# Fitting a helical minibinder to AaRS-interacting multifunctional protein 3

A tyrosine stands on one helix of the target, with a leucine beside it and a phenylalanine a turn away. The target is AaRS-interacting multifunctional protein 3 from Brachycera flies, and its designed partner is a minibinder of 67 residues.

Target sequence: MCDVATVQKIANCLGVNPGKVQLNEEQVVTRTSGQKKSVAGFASILESLASESKSETAQNSRASREVEAQVYQWIEFSVLYVAPGSKDKYVSKQLLADFNKLFASKSYLVGHFITLADLAVYYAIYDLVKSLSPVDKEVYLNLSRWFDHLQNRADVHQGEPLLNFTTIYLHGWATGTHI

Starting binder: SLQLKLLQVAQEGLREKYEEREKHGGEADDPERTFAQLAVLGAALREAETEDEAEEALEAFRERFLS

In silico complex, binder last:
Amino acid sequence: MCDVATVQKIANCLGVNPGKVQLNEEQVVTRTSGQKKSVAGFASILESLASESKSETAQNSRASREVEAQVYQWIEFSVLYVAPGSKDKYVSKQLLADFNKLFASKSYLVGHFITLADLAVYYAIYDLVKSLSPVDKEVYLNLSRWFDHLQNRADVHQGEPLLNFTTIYLHGWATGTHI
Amino acid sequence: SLQLKLLQVAQEGLREKYEEREKHGGEADDPERTFAQLAVLGAALREAETEDEAEEALEAFRERFLS
């Protein structure tokens, strides 16, 4: 579902020490930082990381109570729908179509700036997007544009190779099918 | 955990719904409806105090969205 690695990647995006992140006996992710009480649950952990962060993304995520509620809901969707659906043959097709339709009119999931909502969904969908062919990336153009926009941030890619989206713009020229 | 188990059951229900639609035809759901039903399920699972309440939330999700 959600994993320790995703929490650690998001902590790095936010410029915060992740502390000790592990799964408990109930298979729920937990975070312990110093001698503070441990926090359980993916959404609660991301909220705790944001409260410790001075990053733009954290500030955007906490801009108002309405924004915080929307961000929390998207983090929950990343756990309930995006992460498990990304690993399933049939659910992943619907998931790609859902987000592609959503991003037809949005640059970010919440408001007009990057938030924890975008980070949570980005890492939850990462492997699915990585598996897409160039043709599929063109089919899901709005999702692809959103993903590529995020991955070009240094705090998001964190030194990993970027997924290739440039070939979708060369498709017609390269195949000789151009008008 | 029980919550994780119920989420896995919900995910299997989604898989069956979308597989059947691909094989037999049907219109895709509007994403807004899908996210609204997932939000209802998520809230009900968070507020459930007993295993029976959690299972009831999952059954309501099946009736309203998966059927």

All structures and changes in binding described here are computed, not measured. Each round makes its swaps in the working design, the best binder up to that point.

## Leucine 14 to isoleucine, glutamate 22 to aspartate

Swapping leucine 14 to isoleucine and glutamate 22 to aspartate sharply decreases predicted affinity. On the binder's first helix, Leu14 rests against target Tyr81, while Glu22 meets target Tyr90 and pairs with Lys93. The variant has no reliable bound structure. Altered branching or a shorter reach could be responsible, and both swaps are dropped.

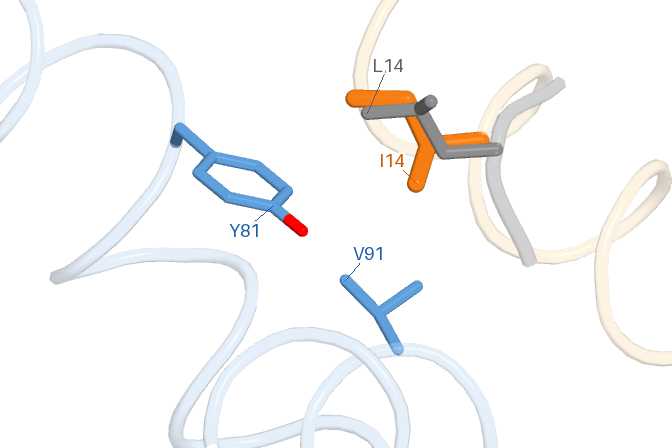
Leucine 14 (gray) to isoleucine (orange) is overlaid on the earlier pose, with target Tyr81 and Val91 in blue. Dashes in these pictures mark polar contacts in a single prediction; the description keeps to bonds found in a majority of the models.

## Alanine 28 to threonine, phenylalanine 35 to leucine

With alanine 28 changed to threonine and phenylalanine 35 to leucine, the binder scores far below the working design. Its loop residue Ala28 only grazes target Gln94, whereas Phe35, on the second helix, nestles among target Trp74, Phe77, Tyr81 and Phe99. Losing that ring is the likelier cause, though the variant cannot be placed with confidence.

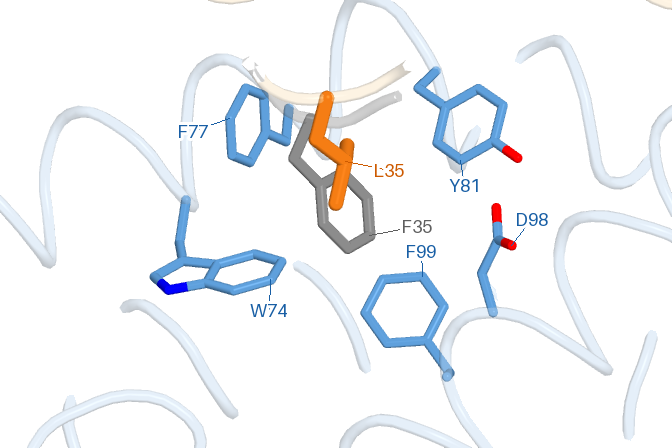
Phenylalanine 35 to leucine is overlaid on the earlier pose near target Trp74, Phe77, Tyr81 and Phe99.

## Alanine 28 to tryptophan, alanine 39 to tyrosine

Changing alanine 28 to tryptophan and alanine 39 to tyrosine gives much lower predicted affinity. On the second helix, Ala39 lies against target Phe77, where a large ring may not fit. The variant's placement is uncertain, and the bulky loop tryptophan could also contribute.

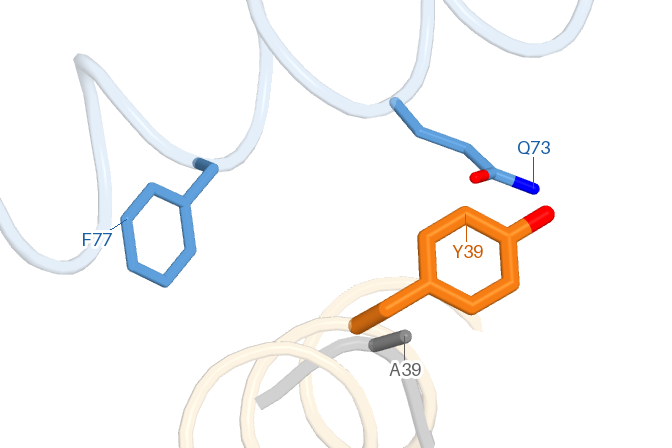
Alanine 39 to tyrosine is shown with target Gln73 and Phe77.

## Glutamine 3 to arginine, alanine 28 to glutamate

Swapping glutamine 3 to arginine and alanine 28 to glutamate increases predicted affinity. Early in the first helix, Gln3 has no lasting partner, but Arg3 forms a salt bridge with target Glu76. Glu28, like the alanine, merely brushes target Gln94, and binder Leu38 gains contact with target Leu80. The new charge pair is a plausible explanation, but the swaps are not tested apart. Both carry forward.

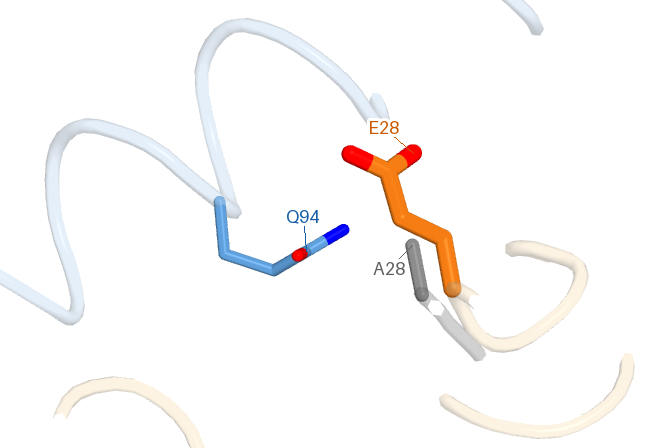
Alanine 28 to glutamate appears beside target Gln94.

## Leucine 38 to phenylalanine

With leucine 38 changed to phenylalanine, the binder scores above the working design. Either side chain reaches from the second helix to target Phe77, Leu80 and Tyr81, so the ring may fill this hydrophobic patch more fully. Binder Thr34 now meets target Phe77 and Tyr81, and binder Phe35 trades target Tyr81 for Gln73. The swap is kept, although salt bridges from binder Arg3 to target Glu76 and binder Asp30 to target Lys101 disappear.

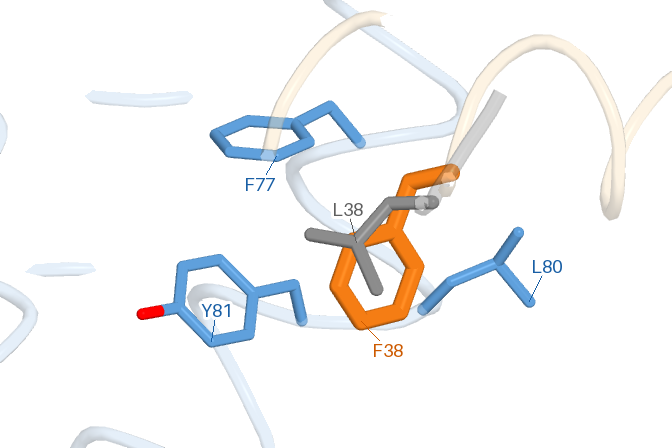
Leucine 38 to phenylalanine is drawn with target Phe77, Leu80 and Tyr81.

## Tyrosine 18 to leucine, phenylalanine 35 to glutamine

This round swaps tyrosine 18 to leucine and phenylalanine 35 to glutamine, and predicted affinity decreases steeply. Tyr18, on the first helix, covers target Tyr90, Val91 and Gln94, while Phe35 meets target Gln73, Trp74 and Phe77. No dependable pose emerges, perhaps because each helix gives up a broad packing surface.

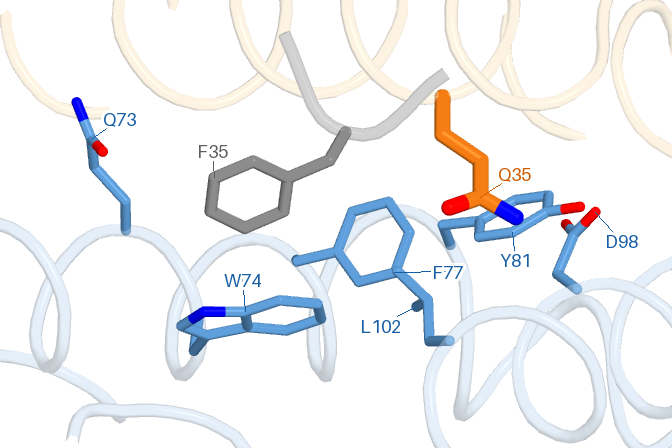
Phenylalanine 35 to glutamine is overlaid on the earlier pose near target Gln73, Trp74 and Phe77.

## Phenylalanine 38 to leucine, glycine 42 to serine

Changing phenylalanine 38 to leucine and glycine 42 to serine gives higher predicted affinity. Gly42, on the second helix, scarcely reaches target Glu76 and Leu80, whereas Ser42 hydrogen-bonds to target Tyr81 through side chain and backbone. Leu38 gives up target Leu80, retains Phe77 and Tyr81, and bonds to Tyr81 through its own backbone.

Elsewhere, binder Arg3 gains target Asp3 and Val28, and binder Ala10 gains target Leu80, while the salt bridge from binder Glu22 to target Lys93 is lost. Both swaps carry forward. Because position 38 is leucine again, only the serine distinguishes this binder from that of the fourth round. It accounts for the gain over that design, probably by satisfying the target tyrosine's hydroxyl.

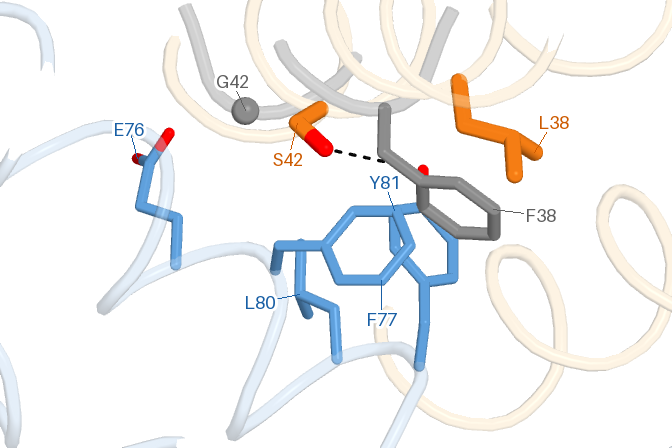
Phenylalanine 38 to leucine and glycine 42 to serine appear with target Glu76, Phe77, Leu80 and Tyr81.

## Tyrosine 18 to leucine, arginine 46 to asparagine

Swapping tyrosine 18 to leucine and arginine 46 to asparagine greatly decreases predicted affinity. In the working design, Tyr18 now spans target Tyr90, Val91, Gln94 and Leu95 and hydrogen-bonds to Asp98. Arg46, on the second helix, pairs with target Glu76. Leucine lacks the hydroxyl and asparagine the charge, and either loss might explain why no convincing complex results.

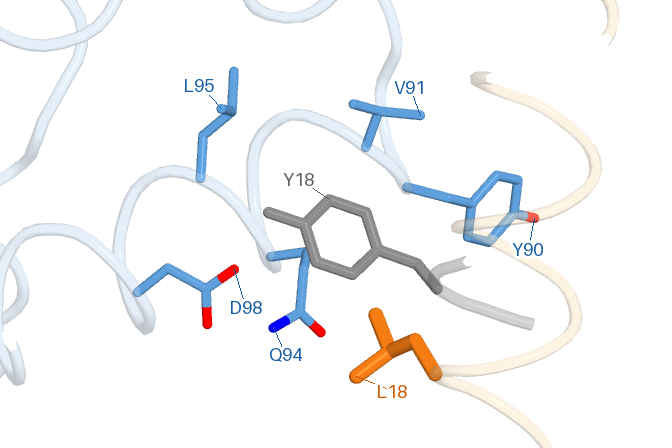
Tyrosine 18 to leucine is shown among target Tyr90, Val91, Gln94, Leu95 and Asp98.

## Tyrosine 18 to serine

The single swap of tyrosine 18 to serine scores far below the working design. Ser18 holds none of the tyrosine's contacts steadily, and the binder shifts, parting its Arg3 from target Asp3 and Val28 and its Ala10 from target Leu80. This isolates Tyr18: a hydroxyl apparently achieves little without the ring's reach and surface.

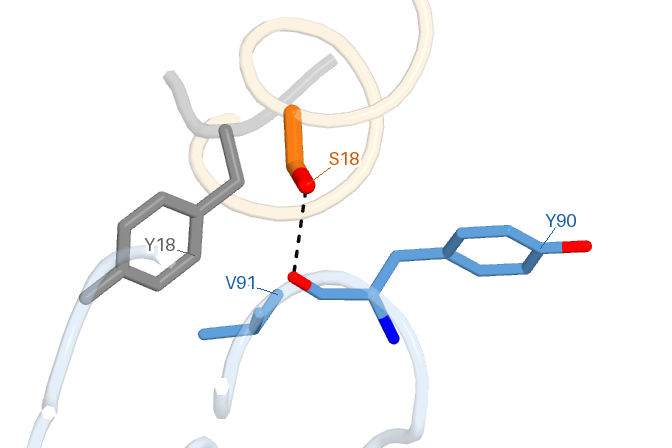
Tyrosine 18 to serine appears near target Tyr90 and Val91, with the old binder overlaid on the new pose.

## Alanine 10 to glutamine

After the swap of alanine 10 to glutamine, predicted affinity is much lower. Ala10 tucks its methyl from the first helix against target Leu80 and Tyr81, of which Gln10 retains only Tyr81. Binder Ser42 also loses its backbone bond to that tyrosine, and Arg3 its bridge to target Asp3. A long polar side chain probably crowds this close approach.

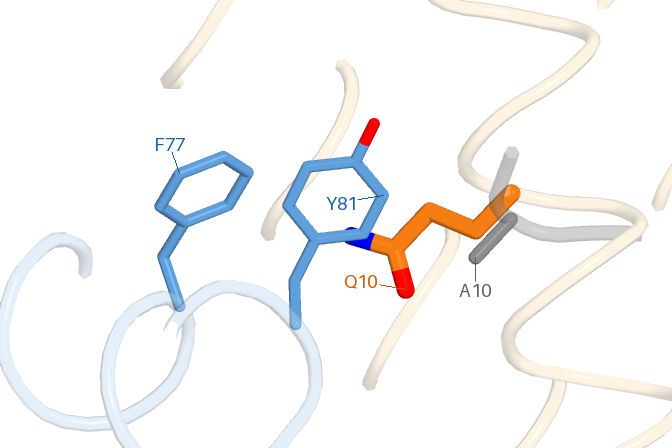
Alanine 10 to glutamine appears near target Phe77 and Tyr81, with the old binder overlaid on the new pose.

## Glutamine 11 to leucine, leucine 14 to tyrosine

Together, glutamine 11 to leucine and leucine 14 to tyrosine score far below the working design. Gln11, on the first helix, touches target Pro84 and hydrogen-bonds to the backbone of Leu80 and Gly85. Leu11 cannot make such bonds and meets target Val91 instead. Tyr14 keeps the leucine's partners, target Tyr81 and Val91, and adds Gln94, Leu95 and a hydrogen bond to Asp98. However, binder Tyr18 loses target Val91 and Leu95, suggesting that the binder's tyrosines compete for one surface.

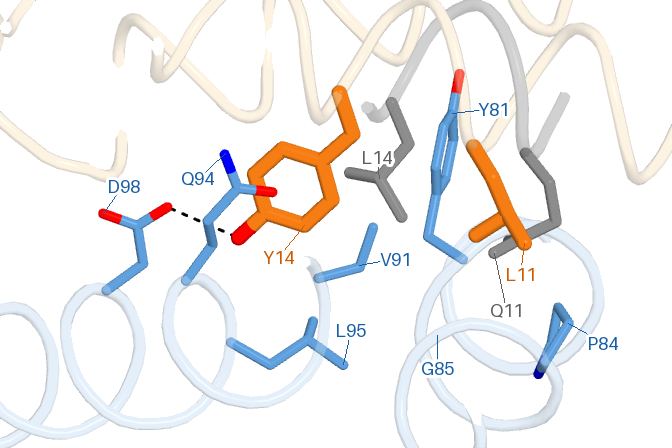
Glutamine 11 to leucine and leucine 14 to tyrosine are drawn with target Tyr81, Pro84, Val91, Leu95 and Asp98.

## Glutamate 22 to alanine

Changing glutamate 22 to alanine sharply decreases predicted affinity. Binder Glu22 lies against target Tyr90 and hydrogen-bonds to it, while the alanine variant finds no trustworthy pose. This end of the first helix seems to need a polar partner for that tyrosine.

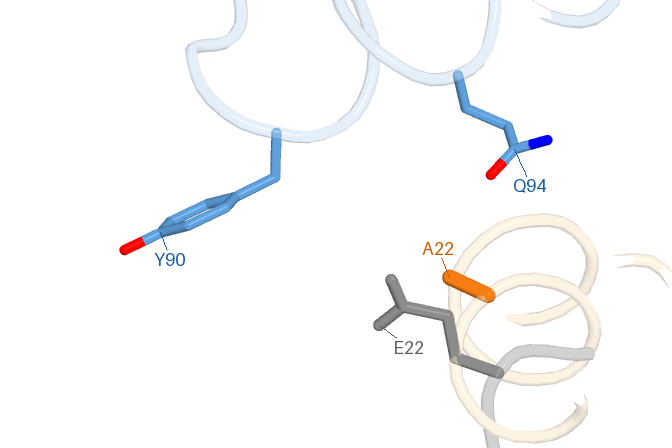
Glutamate 22 to alanine is shown beside target Tyr90 and Gln94.

## Tyrosine 18 to histidine, arginine 46 to glutamine

With tyrosine 18 swapped to histidine and arginine 46 to glutamine, predicted affinity is far lower. The smaller ring may not stretch from target Tyr90 to Asp98, and neutral glutamine cannot form a salt bridge with target Glu76. The bound arrangement is too uncertain to test either idea.

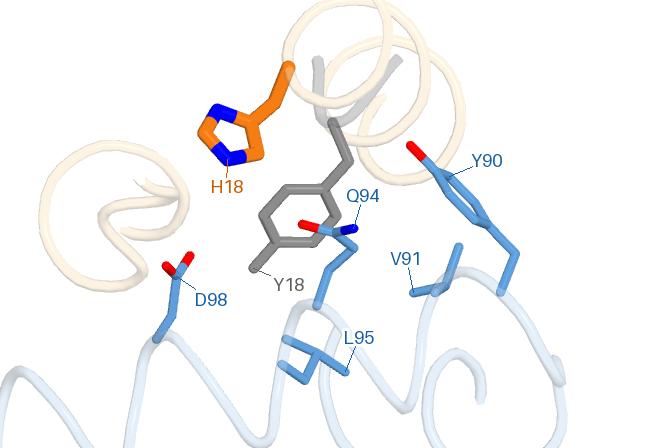
Tyrosine 18 to histidine is overlaid on the earlier pose among target Tyr90, Val91, Gln94, Leu95 and Asp98.

## Arginine 15 to lysine, glutamate 22 to asparagine

Swapping arginine 15 to lysine and glutamate 22 to asparagine leaves predicted affinity essentially unchanged. On the first helix, Lys15 loses the arginine's salt bridge to target Asp88 but keeps Tyr90 and adds Val91. Asn22 preserves the hydrogen bond to target Tyr90 and also bonds to Gln94, so hydrogen bonding may matter more than charge at position 22. Neither swap is kept.

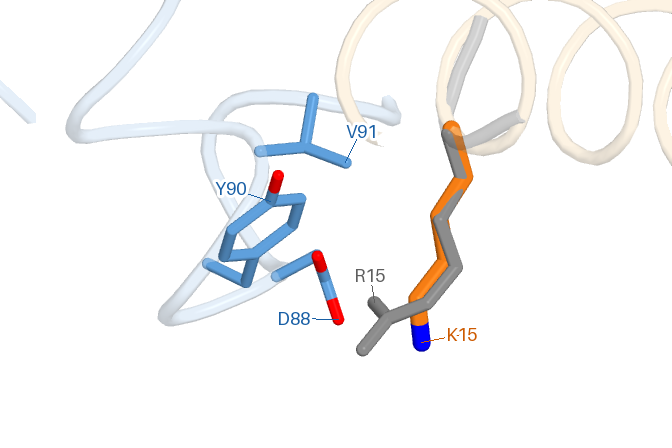
Arginine 15 to lysine is drawn with target Asp88, Tyr90 and Val91.

## Tyrosine 18 to aspartate, glutamate 28 to proline

This round swaps tyrosine 18 to aspartate and glutamate 28 to proline, and scores far below the working design. Asp18 has no stable partner, nor does either residue at position 28. The binder moves, bringing its Leu4 and Leu7 onto target Tyr81 and separating its Arg3 from target Asp3. As with serine, the missing ring is the probable cause, though proline may also alter the loop.

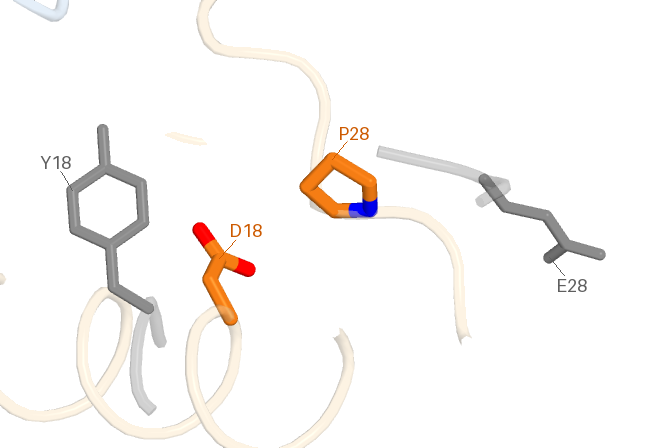
Tyrosine 18 to aspartate and glutamate 28 to proline are shown with the old binder overlaid on the new pose and no target residue close enough to draw.

## The resulting design

The best design comes from the seventh round and scores far above the start. It carries glutamine 3 to arginine, alanine 28 to glutamate and glycine 42 to serine, and its interface is predicted with confidence.

Final binder: SLRLKLLQVAQEGLREKYEEREKHGGEEDDPERTFAQLAVLSAALREAETEDEAEEALEAFRERFLS

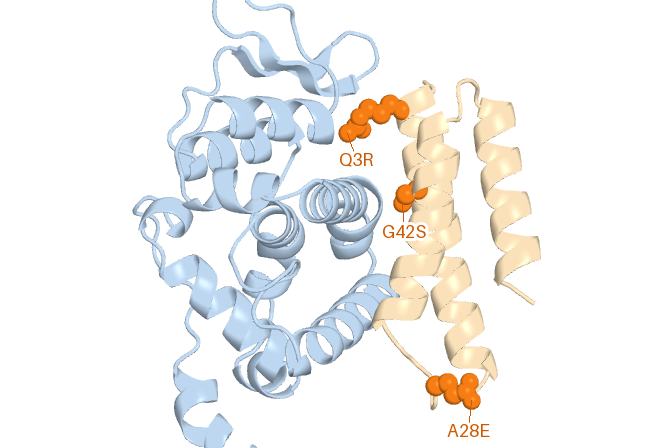
The final complex shows the target in pale blue and the binder in pale orange, with side chains changed from the start as orange spheres.

## What the target asks of a binder

The predictions favor a binder that surrounds target Tyr81 with close packing and a polar partner: a small alanine at 10, leucine at 14, a hydrophobic residue at 38 and serine at 42. They also favor tyrosine at 18, reaching from target Tyr90 to Asp98, and a side chain at 22 that can hydrogen-bond to target Tyr90.

On the weaker evidence of paired swaps, they favor phenylalanine at 35 among the target's aromatic rings, glutamine at 11 for its backbone, and arginines at 3 and 46 facing target Asp3 and Glu76. They disfavor shrinking binder Tyr18, removing the polar group at 22 and enlarging Ala10. Extra bulk at 14 or 39 is also suspect, since new contacts can come at the expense of a neighbor's.